# Side-chain swaps in an antibody Fv against UPF0250 protein H7Y16_07000

The target is UPF0250 protein H7Y16_07000, from Betaproteobacteria: MRCIRNSSKRSCVQERNGKPPEKEEPLATASLIDFPTAFPIKVMGRREGGFTKAVIEIVLRHAPDFAPGTIETRPSREGKYISLTATVNATSREQLDALYQELCDHPTVVMVL

The starting Fv, with heavy (HC) and light (LC) chains each numbered sequentially: VH: EVQLVESGGGLVQPGGSLRLSCAASGFTLSSYLMHWVRQAPGKGLEWVASIITRLDYISYADSVKGRFTISADTSKNTAYLQMNSLRAEDTAVYYCARSLKRYFDYWGQGTLVTVSS VL: DIQMTQSPSSLSASVGDRVTITCRASQSISSYLAWYQQKPGKAPKLLIYSTSTLQSGVPSRFSGSRSGTDFTLTISSLQPEDFATYYCQQYDGTLLTFGQGTKVEIK

Computed backbone of the complex, before any changes:
């Protein structure tokens, strides 16, 4: 599942054949997963503006057993953006969907993979 | 062996400033949350502030926002608490603590801060 | 804010007694609760995390359990070295909060 923010619009869809899929594509993908499981979530946003703090707080709201010190970070080639990988103990599809939705909804988040 | 050693406590007048240090050994400070937790004489524990330097993550309790600043120097493996505009109610033993998750697995022995006329 | 209410505020018990300390959360915190022991003049020591998981090196006479929003620390057979104040701490919310403490006196 992937969320894309363009200008003032927010799009949280999996891109296929140039057509946006239904909102339920992440749910269908997640249904193949045996829970609980370690689940890596990659989140991209601009380096400034409270992005990292927001991601940490959002992940902790949905996965309070998450260890924030384990976040992996990678700057973009130009340094404008940063990619965070948070590996959570995912316990249900509902948890993952709620987590992805809140991440996608946050104004500092550009993309969720 | 994991160790945390606080220093910099002392007597200070209201409105004054003080800087606490927490020297860490046995682990890389930047990979953990570092915390300050305080305990007023005869009272319970109160979380004050947290930092993860690698992620530029900082959080404060409402009671200290705008007056206290948590920071760290990764080259010295040391966390700091700059306390400004001190008040009598800030009088406490200040503990440095570590966590990977949000419970505190290692604590220092504390340093006493007394704010008194 | 999630408030943690400990009871009792103090208790006295004899060596060998079963001791129970309760901590109630003002809202659901799932299993995200830790217990600490603090002896006079010393820093707190982590005993239990995730409601019931013993920290390494903690004697097996300590145990934790949950019923809804009520959390219990149990010492199955009190020892003289268990004289201390005990604190619960929740880590479900964005702020971290402690209970007010329970002082255990051995008599």
């Amino acid at each position: 599942m992937r969320c894309i923010r363009n200008s003032s619009k927010r799009s949280c869809v999996q891109e296929r054949n140039g057509k946006p899929p239904e909102k339920e594509e992440p749910l269908a993908t997640a249904s193949l997963i045996d829970f609980p499981t370690a689940f890596p979530i990659k989140v991209m946003g601009r380096r400034e503006g409270g992005f990292t703090k927001a991601v940490i707080e959002i992940v902790l709201r949905h996965a309070p057993d998450f260890a924030p010190g384990t976040i992996e970070t990678r700057p973009s080639r130009e340094g404008k953006y940063i990619s965070l990988t948070a590996t959570v103990n995912a316990t249900s599809r509902e948890q993952l969907d709620a987590l992805y939705q809140e991440l996608c909804d946050h104004p500092t988040v550009v993309m969720v993979l | 062996e994991v160790q945390l050693v606080e220093s910099g406590g002392g007597l200070v007048q209201p409105g004054g400033s003080l800087r606490l240090s927490c020297a860490a050994s046995g682990f890389t400070l930047s990979s953990y949350l570092m915390h300050w937790v305080r305990q007023a004489p005869g009272k319970g524990l109160e979380w004050v502030a947290s930092i993860i330097t690698r992620l530029d993550y900082i959080s404060y309790a409402d009671s200290v926002k705008g007056r206290f600043t948590i920071s760290a120097d990764t080259s010295k493996n040391t966390a700091y608490l700059q306390m400004n505009s001190l008040r009598a109610e800030d009088t406490a033993v200040y503990y440095c603590a570590r966590s990977l998750k949000r419970y505190f697995d290692y604590w220092g022995q504390g340093t006493l801060v007394t704010v008194s006329s | 804010d999630i408030q943690m209410t400990q009871s009792p505020s103090s208790l006295s018990a004899s060596v060998g007694d079963r001791v129970t300390i309760t901590c109630r959360a003002s809202q659901s915190i799932s299993s995200y609760l830790a217990w600490y022991q603090q002896k006079p003049g010393k820093a707190p020591k982590l005993l239990i995390y995730s409601t019931s998981t013993l920290q390494s090196g903690v004697p097996s006479r300590f145990s934790g359990s949950r019923s809804g929003t009520d959390f219990t620390l149990t010492i199955s057979s009190l020892q003289p070295e268990d004289f201390a104040t005990y604190y619960c701490q929740q880590y479900d919310g964005t702020l971290l909060t402690f209970g007010q403490g329970t002082k255990v006196e051995i008599k």

Every structure and binding outcome here comes from computation rather than experiment.

## HC Y57D

Replacing Tyr57 of CDR-H2 with aspartate is predicted to diminish binding sharply. The tyrosine lies against Lys53, Ile56 and Glu57 on a target helix, whereas the mutant cannot be placed reliably. Aspartate probably costs twice, removing a broad packing surface and bringing negative charge near the target's Glu57. The starting design remains the current lead.

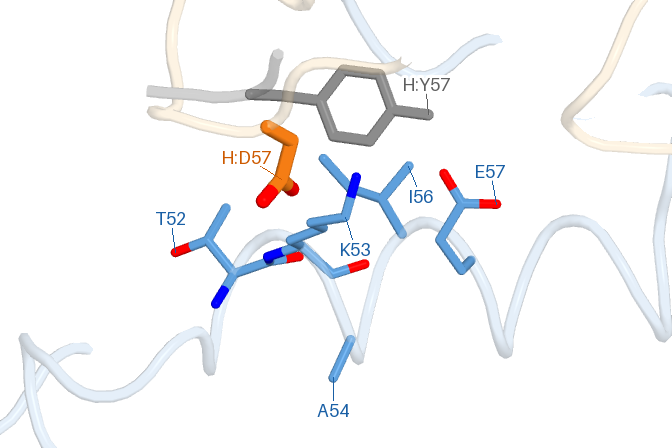
HC Y57D laid onto the earlier pose, with the old side chain gray, the new one orange and target residues, including Lys53, Ile56 and Glu57, blue. Here and below, any dashes link polar atoms that lie close in one sampled model; only those that persist from model to model count as bonds in the text.

## HC R54G + L55M

This double swap in CDR-H2 makes a much poorer predicted binder. In the current lead, HC Arg54 hydrogen-bonds to the target backbone at Gly69 and Ile71, while HC Leu55 rests on the target's Ile56 and Ile71. The mutant has no dependable pose. Glycine cannot make those side-chain bonds, and methionine is more flexible than leucine, so either swap could be responsible.

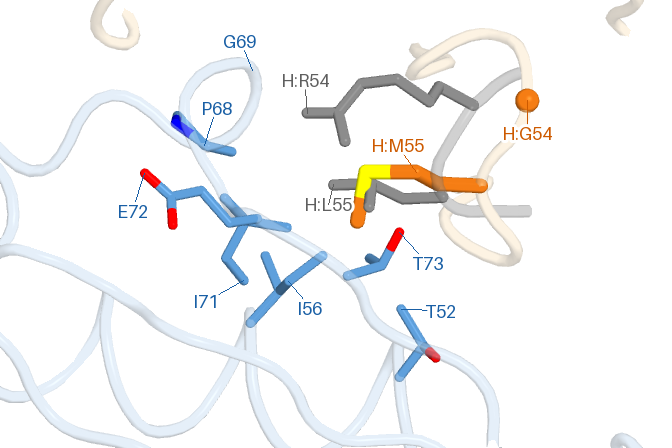
HC R54G + L55M beside target Ile56, Gly69 and Ile71.

## HC I52Y

Tyrosine in place of Ile52, also in CDR-H2, is predicted to diminish binding greatly. The isoleucine meets the nonpolar ring of the target's Pro68. The mutant's placement is uncertain, but a long aromatic side chain may not fit where a compact, branched one does. Isoleucine stays.

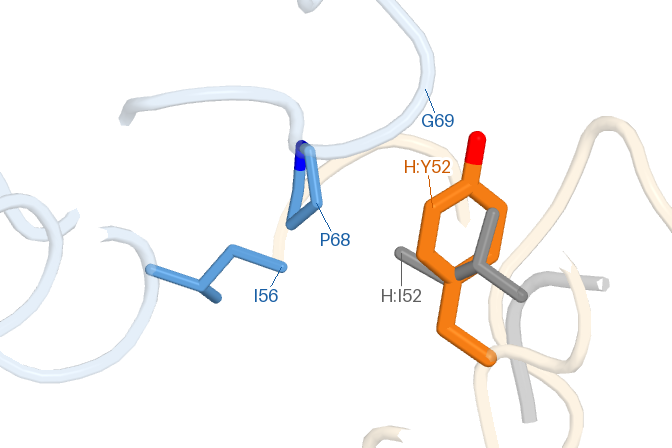
HC I52Y with target Ile56, Pro68 and Gly69.

## HC K101R + LC Y32R

With new arginines in CDR-H3 and CDR-L1, the mutant is a far poorer predicted binder and is set aside. Both original residues engage one target loop. HC Lys101 lies against its Asp65 and Ala67 and hydrogen-bonds to the Asp65 backbone, and LC Tyr32 covers its Pro64 and Asp65. No trustworthy complex emerges, and this mutant alone cannot separate the two swaps.

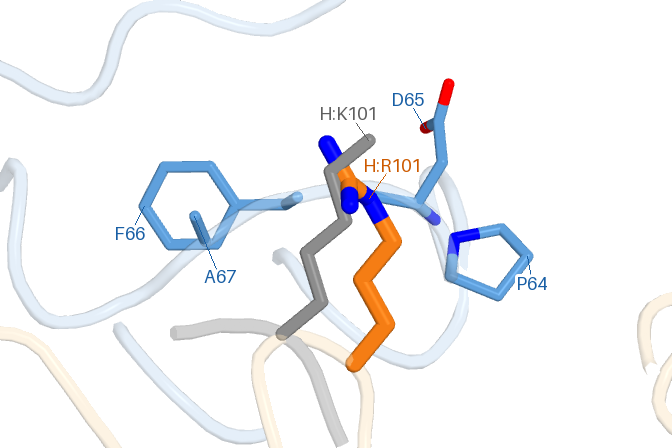
The HC K101R swap of the pair, near target Pro64, Asp65 and Ala67.

## HC K101R

On its own, the CDR-H3 swap is predicted to boost binding, and this mutant becomes the current lead. Arginine keeps the backbone hydrogen bond to target Asp65 and the packing against target Asp65 and Ala67. These unchanged contacts do not explain the gain, though the flat guanidinium group may suit the loop better.

The comparison also implicates LC Y32R in the previous loss. An aromatic ring probably serves better than a flexible, charged chain against the target's Pro64.

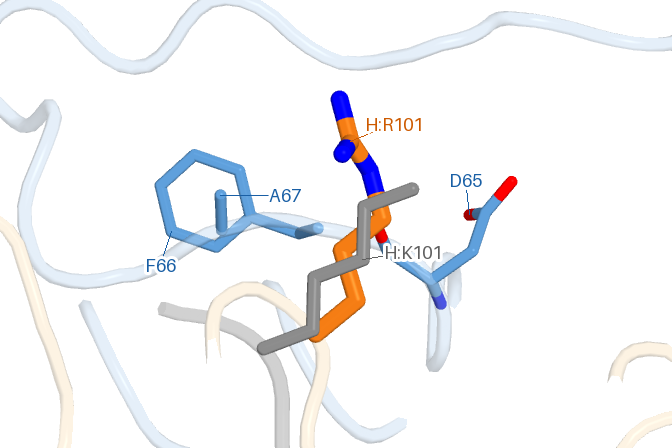
HC K101R beside target Asp65, Phe66 and Ala67.

## LC Y91S

Shrinking Tyr91 of CDR-L3 to serine yields a much poorer predicted binder. The tyrosine only grazes the target's Pro64, so direct contact hardly explains why the mutant lacks a settled pose. The ring may instead support the neighboring antibody loops, and it is retained.

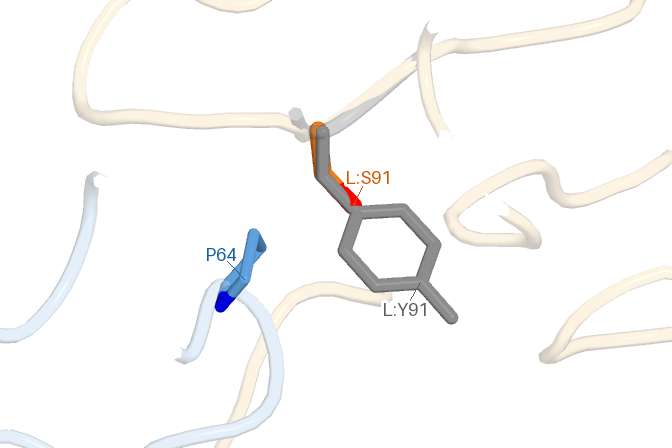
LC Y91S laid onto the earlier pose, near target Pro64.

## HC L33Y

Exchanging Leu33 of CDR-H1 for tyrosine is predicted to diminish binding severely. Leucine makes a nonpolar contact with the target's Pro68, and the mutant gives no reliable arrangement to compare with it. The larger ring may be hard to accommodate in this particular sequence context. The current lead is unchanged.

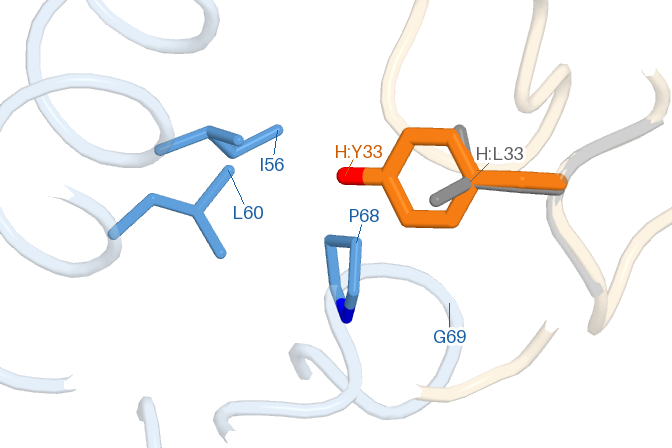
HC L33Y laid onto the earlier pose, with target Ile56, Leu60, Pro68 and Gly69.

## HC R101K + R102H

A far poorer predicted binder results from these adjacent CDR-H3 swaps, and neither is kept. HC Arg101 engages target Asp65 and Ala67, and HC Arg102 leans on target Leu60; the mutant's contacts cannot be assigned with confidence. Since the starting design forms an interface with HC Lys101, histidine is the likelier cause of so large a loss. It is shorter than arginine and mostly uncharged.

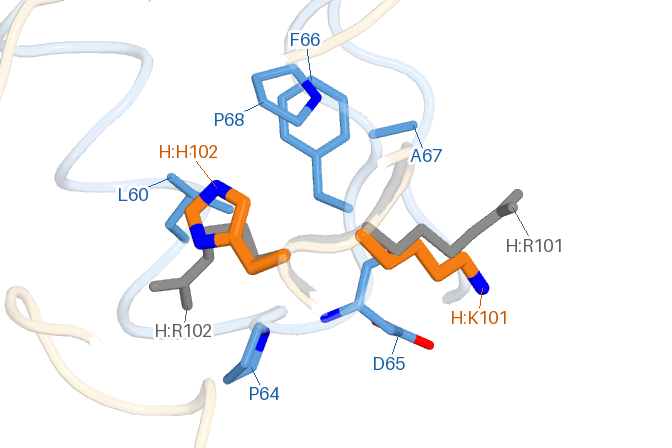
HC R101K + R102H laid onto the earlier pose, near target Leu60, Asp65 and Ala67.

## HC L33H + LC Y91Q

Together, these swaps in CDR-H1 and CDR-L3 are predicted to diminish binding greatly. HC Leu33 sits against target Pro68 and LC Tyr91 skims target Pro64, but the mutant finds no convincing position. More polar side chains may be poor partners for these proline rings, although the two effects cannot be separated. Both swaps are dropped.

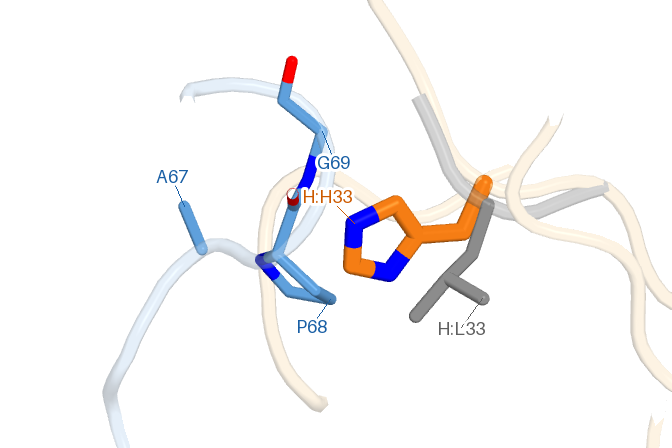
The HC L33H swap of the pair laid onto the earlier pose, with target Ala67, Pro68 and Gly69.

## LC T94L

Leucine in place of Thr94 in CDR-L3 makes a better predicted binder. Threonine scarcely reaches the target's Glu57, whereas leucine nestles against both Glu57 and Leu60, about a turn apart on the target helix. The gain plausibly comes from added hydrophobic contact with that leucine and the carbon stem of the glutamate. The current lead now carries HC K101R + LC T94L.

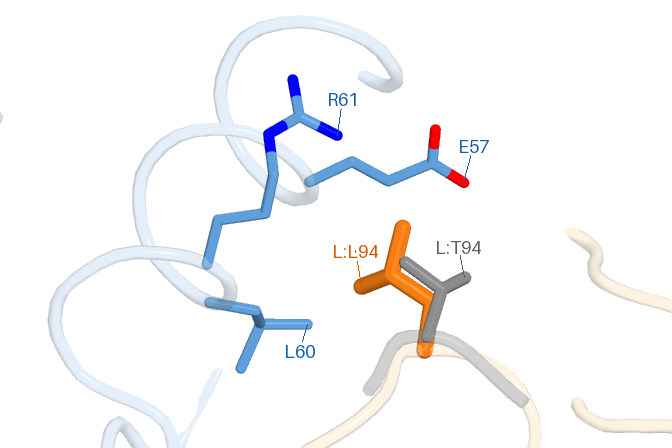
LC T94L beside target Glu57, Leu60 and Arg61.

## LC L94W

Enlarging the same residue to tryptophan is predicted to diminish binding sharply. The modelled pose changes: instead of target Glu57 and Leu60, the side chain meets target Met44, Arg74, Pro75, Ser76, Tyr81, Ile82 and Ser83, with a hydrogen bond to the Arg74 backbone. The indole may be too bulky for the original site, and its new contacts evidently do not compensate. Leucine stays.

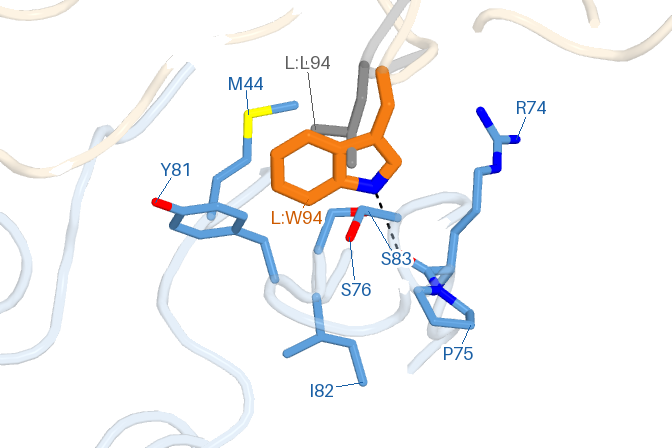
LC L94W, with the old binder laid onto the new pose, among target residues including Met44, Arg74 and Tyr81.

## HC I58T

Swapping Ile58 of CDR-H2 for threonine leaves predicted binding about the same. Both residues hydrogen-bond to the target's Lys53 through their own backbone, which probably explains why the side chain matters little. The current lead keeps isoleucine.

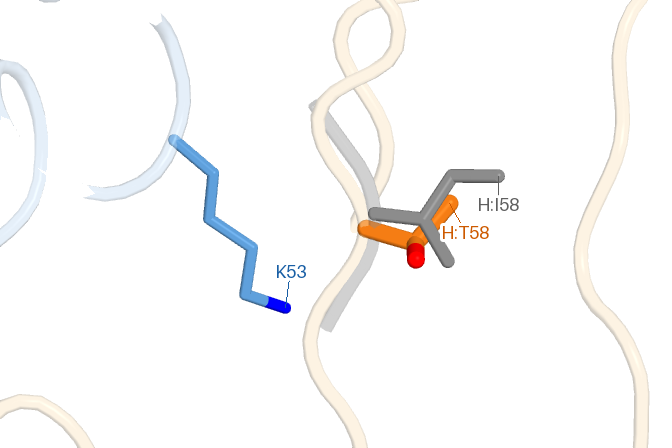
HC I58T next to target Lys53.

## HC R102N

The mutant with asparagine for Arg102 in CDR-H3 is a much poorer predicted binder and is discarded. In the current lead, arginine lies along target Leu60 and also hydrogen-bonds to the backbone of target Pro64. With asparagine, the pose is unresolved. Like histidine earlier, it probably lacks the reach and charge that serve arginine here.

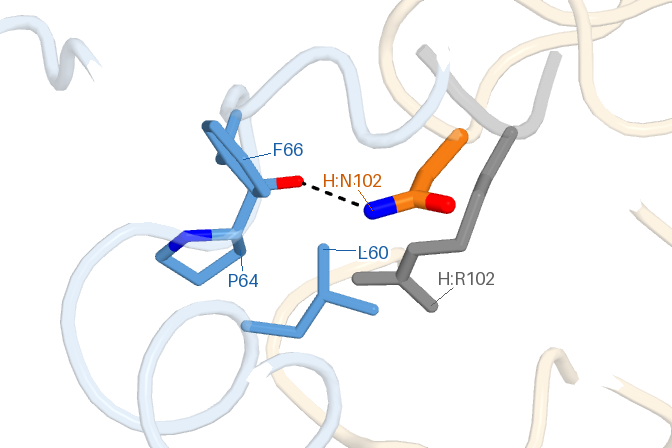
HC R102N with target Leu60, Pro64 and Phe66.

## HC S31N

Predicted binding is essentially unchanged when Ser31 of CDR-H1 becomes asparagine. Each of these small polar residues only brushes the target's Gly69, so there seems little to gain or lose. Serine is retained.

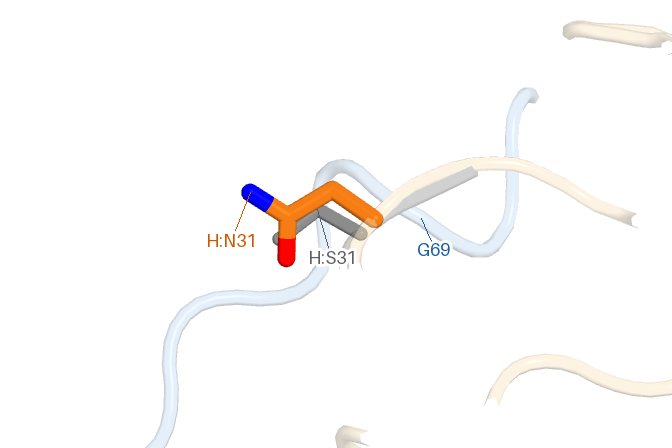
HC S31N near target Gly69.

## HC L33Y + LC D92K

This pairing of CDR-H1 and CDR-L3 swaps is predicted to boost binding, and both enter the current lead. HC Tyr33 rests on target Pro68, as leucine does. LC residue 92 stays peripheral, with aspartate skimming target Leu60 and Pro64, and lysine skimming target Arg61 and Pro64.

Contacts also shift elsewhere. HC Ser31 now packs against target Gly69 while HC Ile52 loses that contact, HC Leu55 reaches target Pro68, and HC Tyr57 gains a hydrogen bond to target Glu57.

HC L33Y alone gives a far poorer predicted binder in the earlier background, so its effect appears to depend on context. LC D92K, the intervening LC T94L or both may let the interface settle around the ring. Neither new swap can be credited separately.

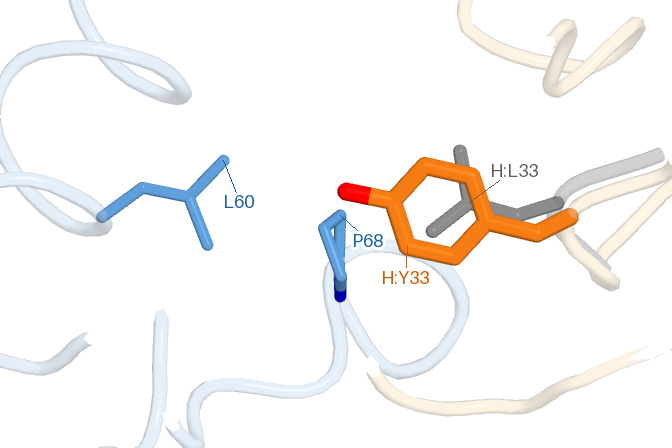
The HC L33Y swap of the pair, beside target Leu60 and Pro68.

## HC L55Q

Glutamine for Leu55 in CDR-H2 gives a poorer predicted binder. Leucine touches the target's Thr52, Ile56, Pro68 and Ile71. Glutamine keeps the two isoleucine contacts and hydrogen-bonds to the Pro68 backbone, and LC Tyr91 gains a contact with target Asp65. These additions apparently do not repay the lost packing and the cost of placing an amide in a largely nonpolar patch, so leucine stays.

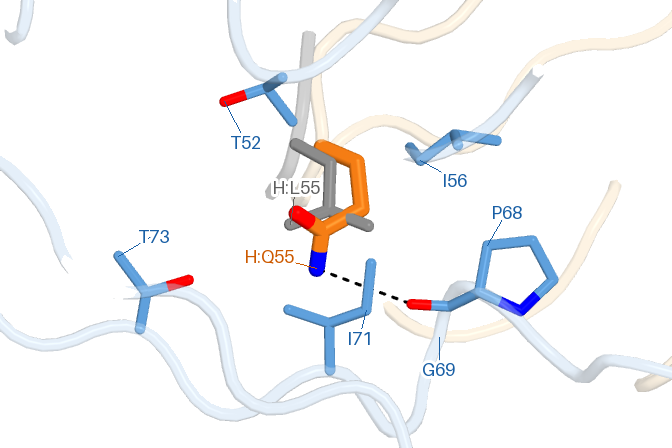
HC L55Q among target Thr52, Ile56, Pro68 and Ile71.

## HC L33Y + K101R with LC D92K + T94L

The best design overall carries these four swaps and is a far better predicted binder than the start, with a confidently modelled interface.

Its sequence: VH: EVQLVESGGGLVQPGGSLRLSCAASGFTLSSYYMHWVRQAPGKGLEWVASIITRLDYISYADSVKGRFTISADTSKNTAYLQMNSLRAEDTAVYYCARSLRRYFDYWGQGTLVTVSS VL: DIQMTQSPSSLSASVGDRVTITCRASQSISSYLAWYQQKPGKAPKLLIYSTSTLQSGVPSRFSGSRSGTDFTLTISSLQPEDFATYYCQQYKGLLLTFGQGTKVEIK

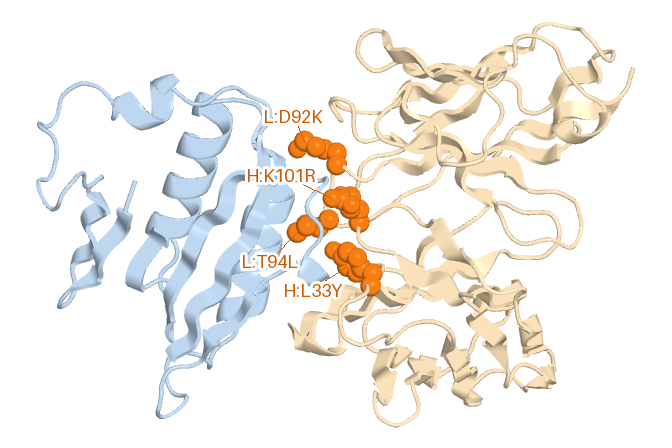
The whole final complex, with the target pale blue, the binder pale orange and the side chains that differ from the start as orange spheres.

## What this target wants from a binder

The predictions favor nonpolar and aromatic packing along the target helix from Thr52 to Leu60 and around target Pro68 and Ile71. HC Tyr57 supplies a ring and a hydrogen bond, while HC Ile52, HC Leu55 and LC Leu94 supply medium-sized aliphatic chains. Tyrosine at HC 33 is favored only in the design that also has LC Lys92 and Leu94.

They also favor long, basic side chains that reach the target backbone: HC Arg54 to Gly69 and Ile71, and HC Arg101 to Asp65. HC Arg102 lies across target Leu60, and LC Tyr32 offers a ring to the target loop at Pro64 and Asp65. LC Tyr91 is worth keeping despite its slight contact, whereas HC 31 and 58 tolerate the modest swaps tried.

The predictions disfavor bulky aromatics at HC 52 and LC 94, aspartate at HC 57, glutamine at HC 55 and shorter side chains at HC 102. An extra hydrogen bond or a longer set of contacts does not by itself make a better predicted binder.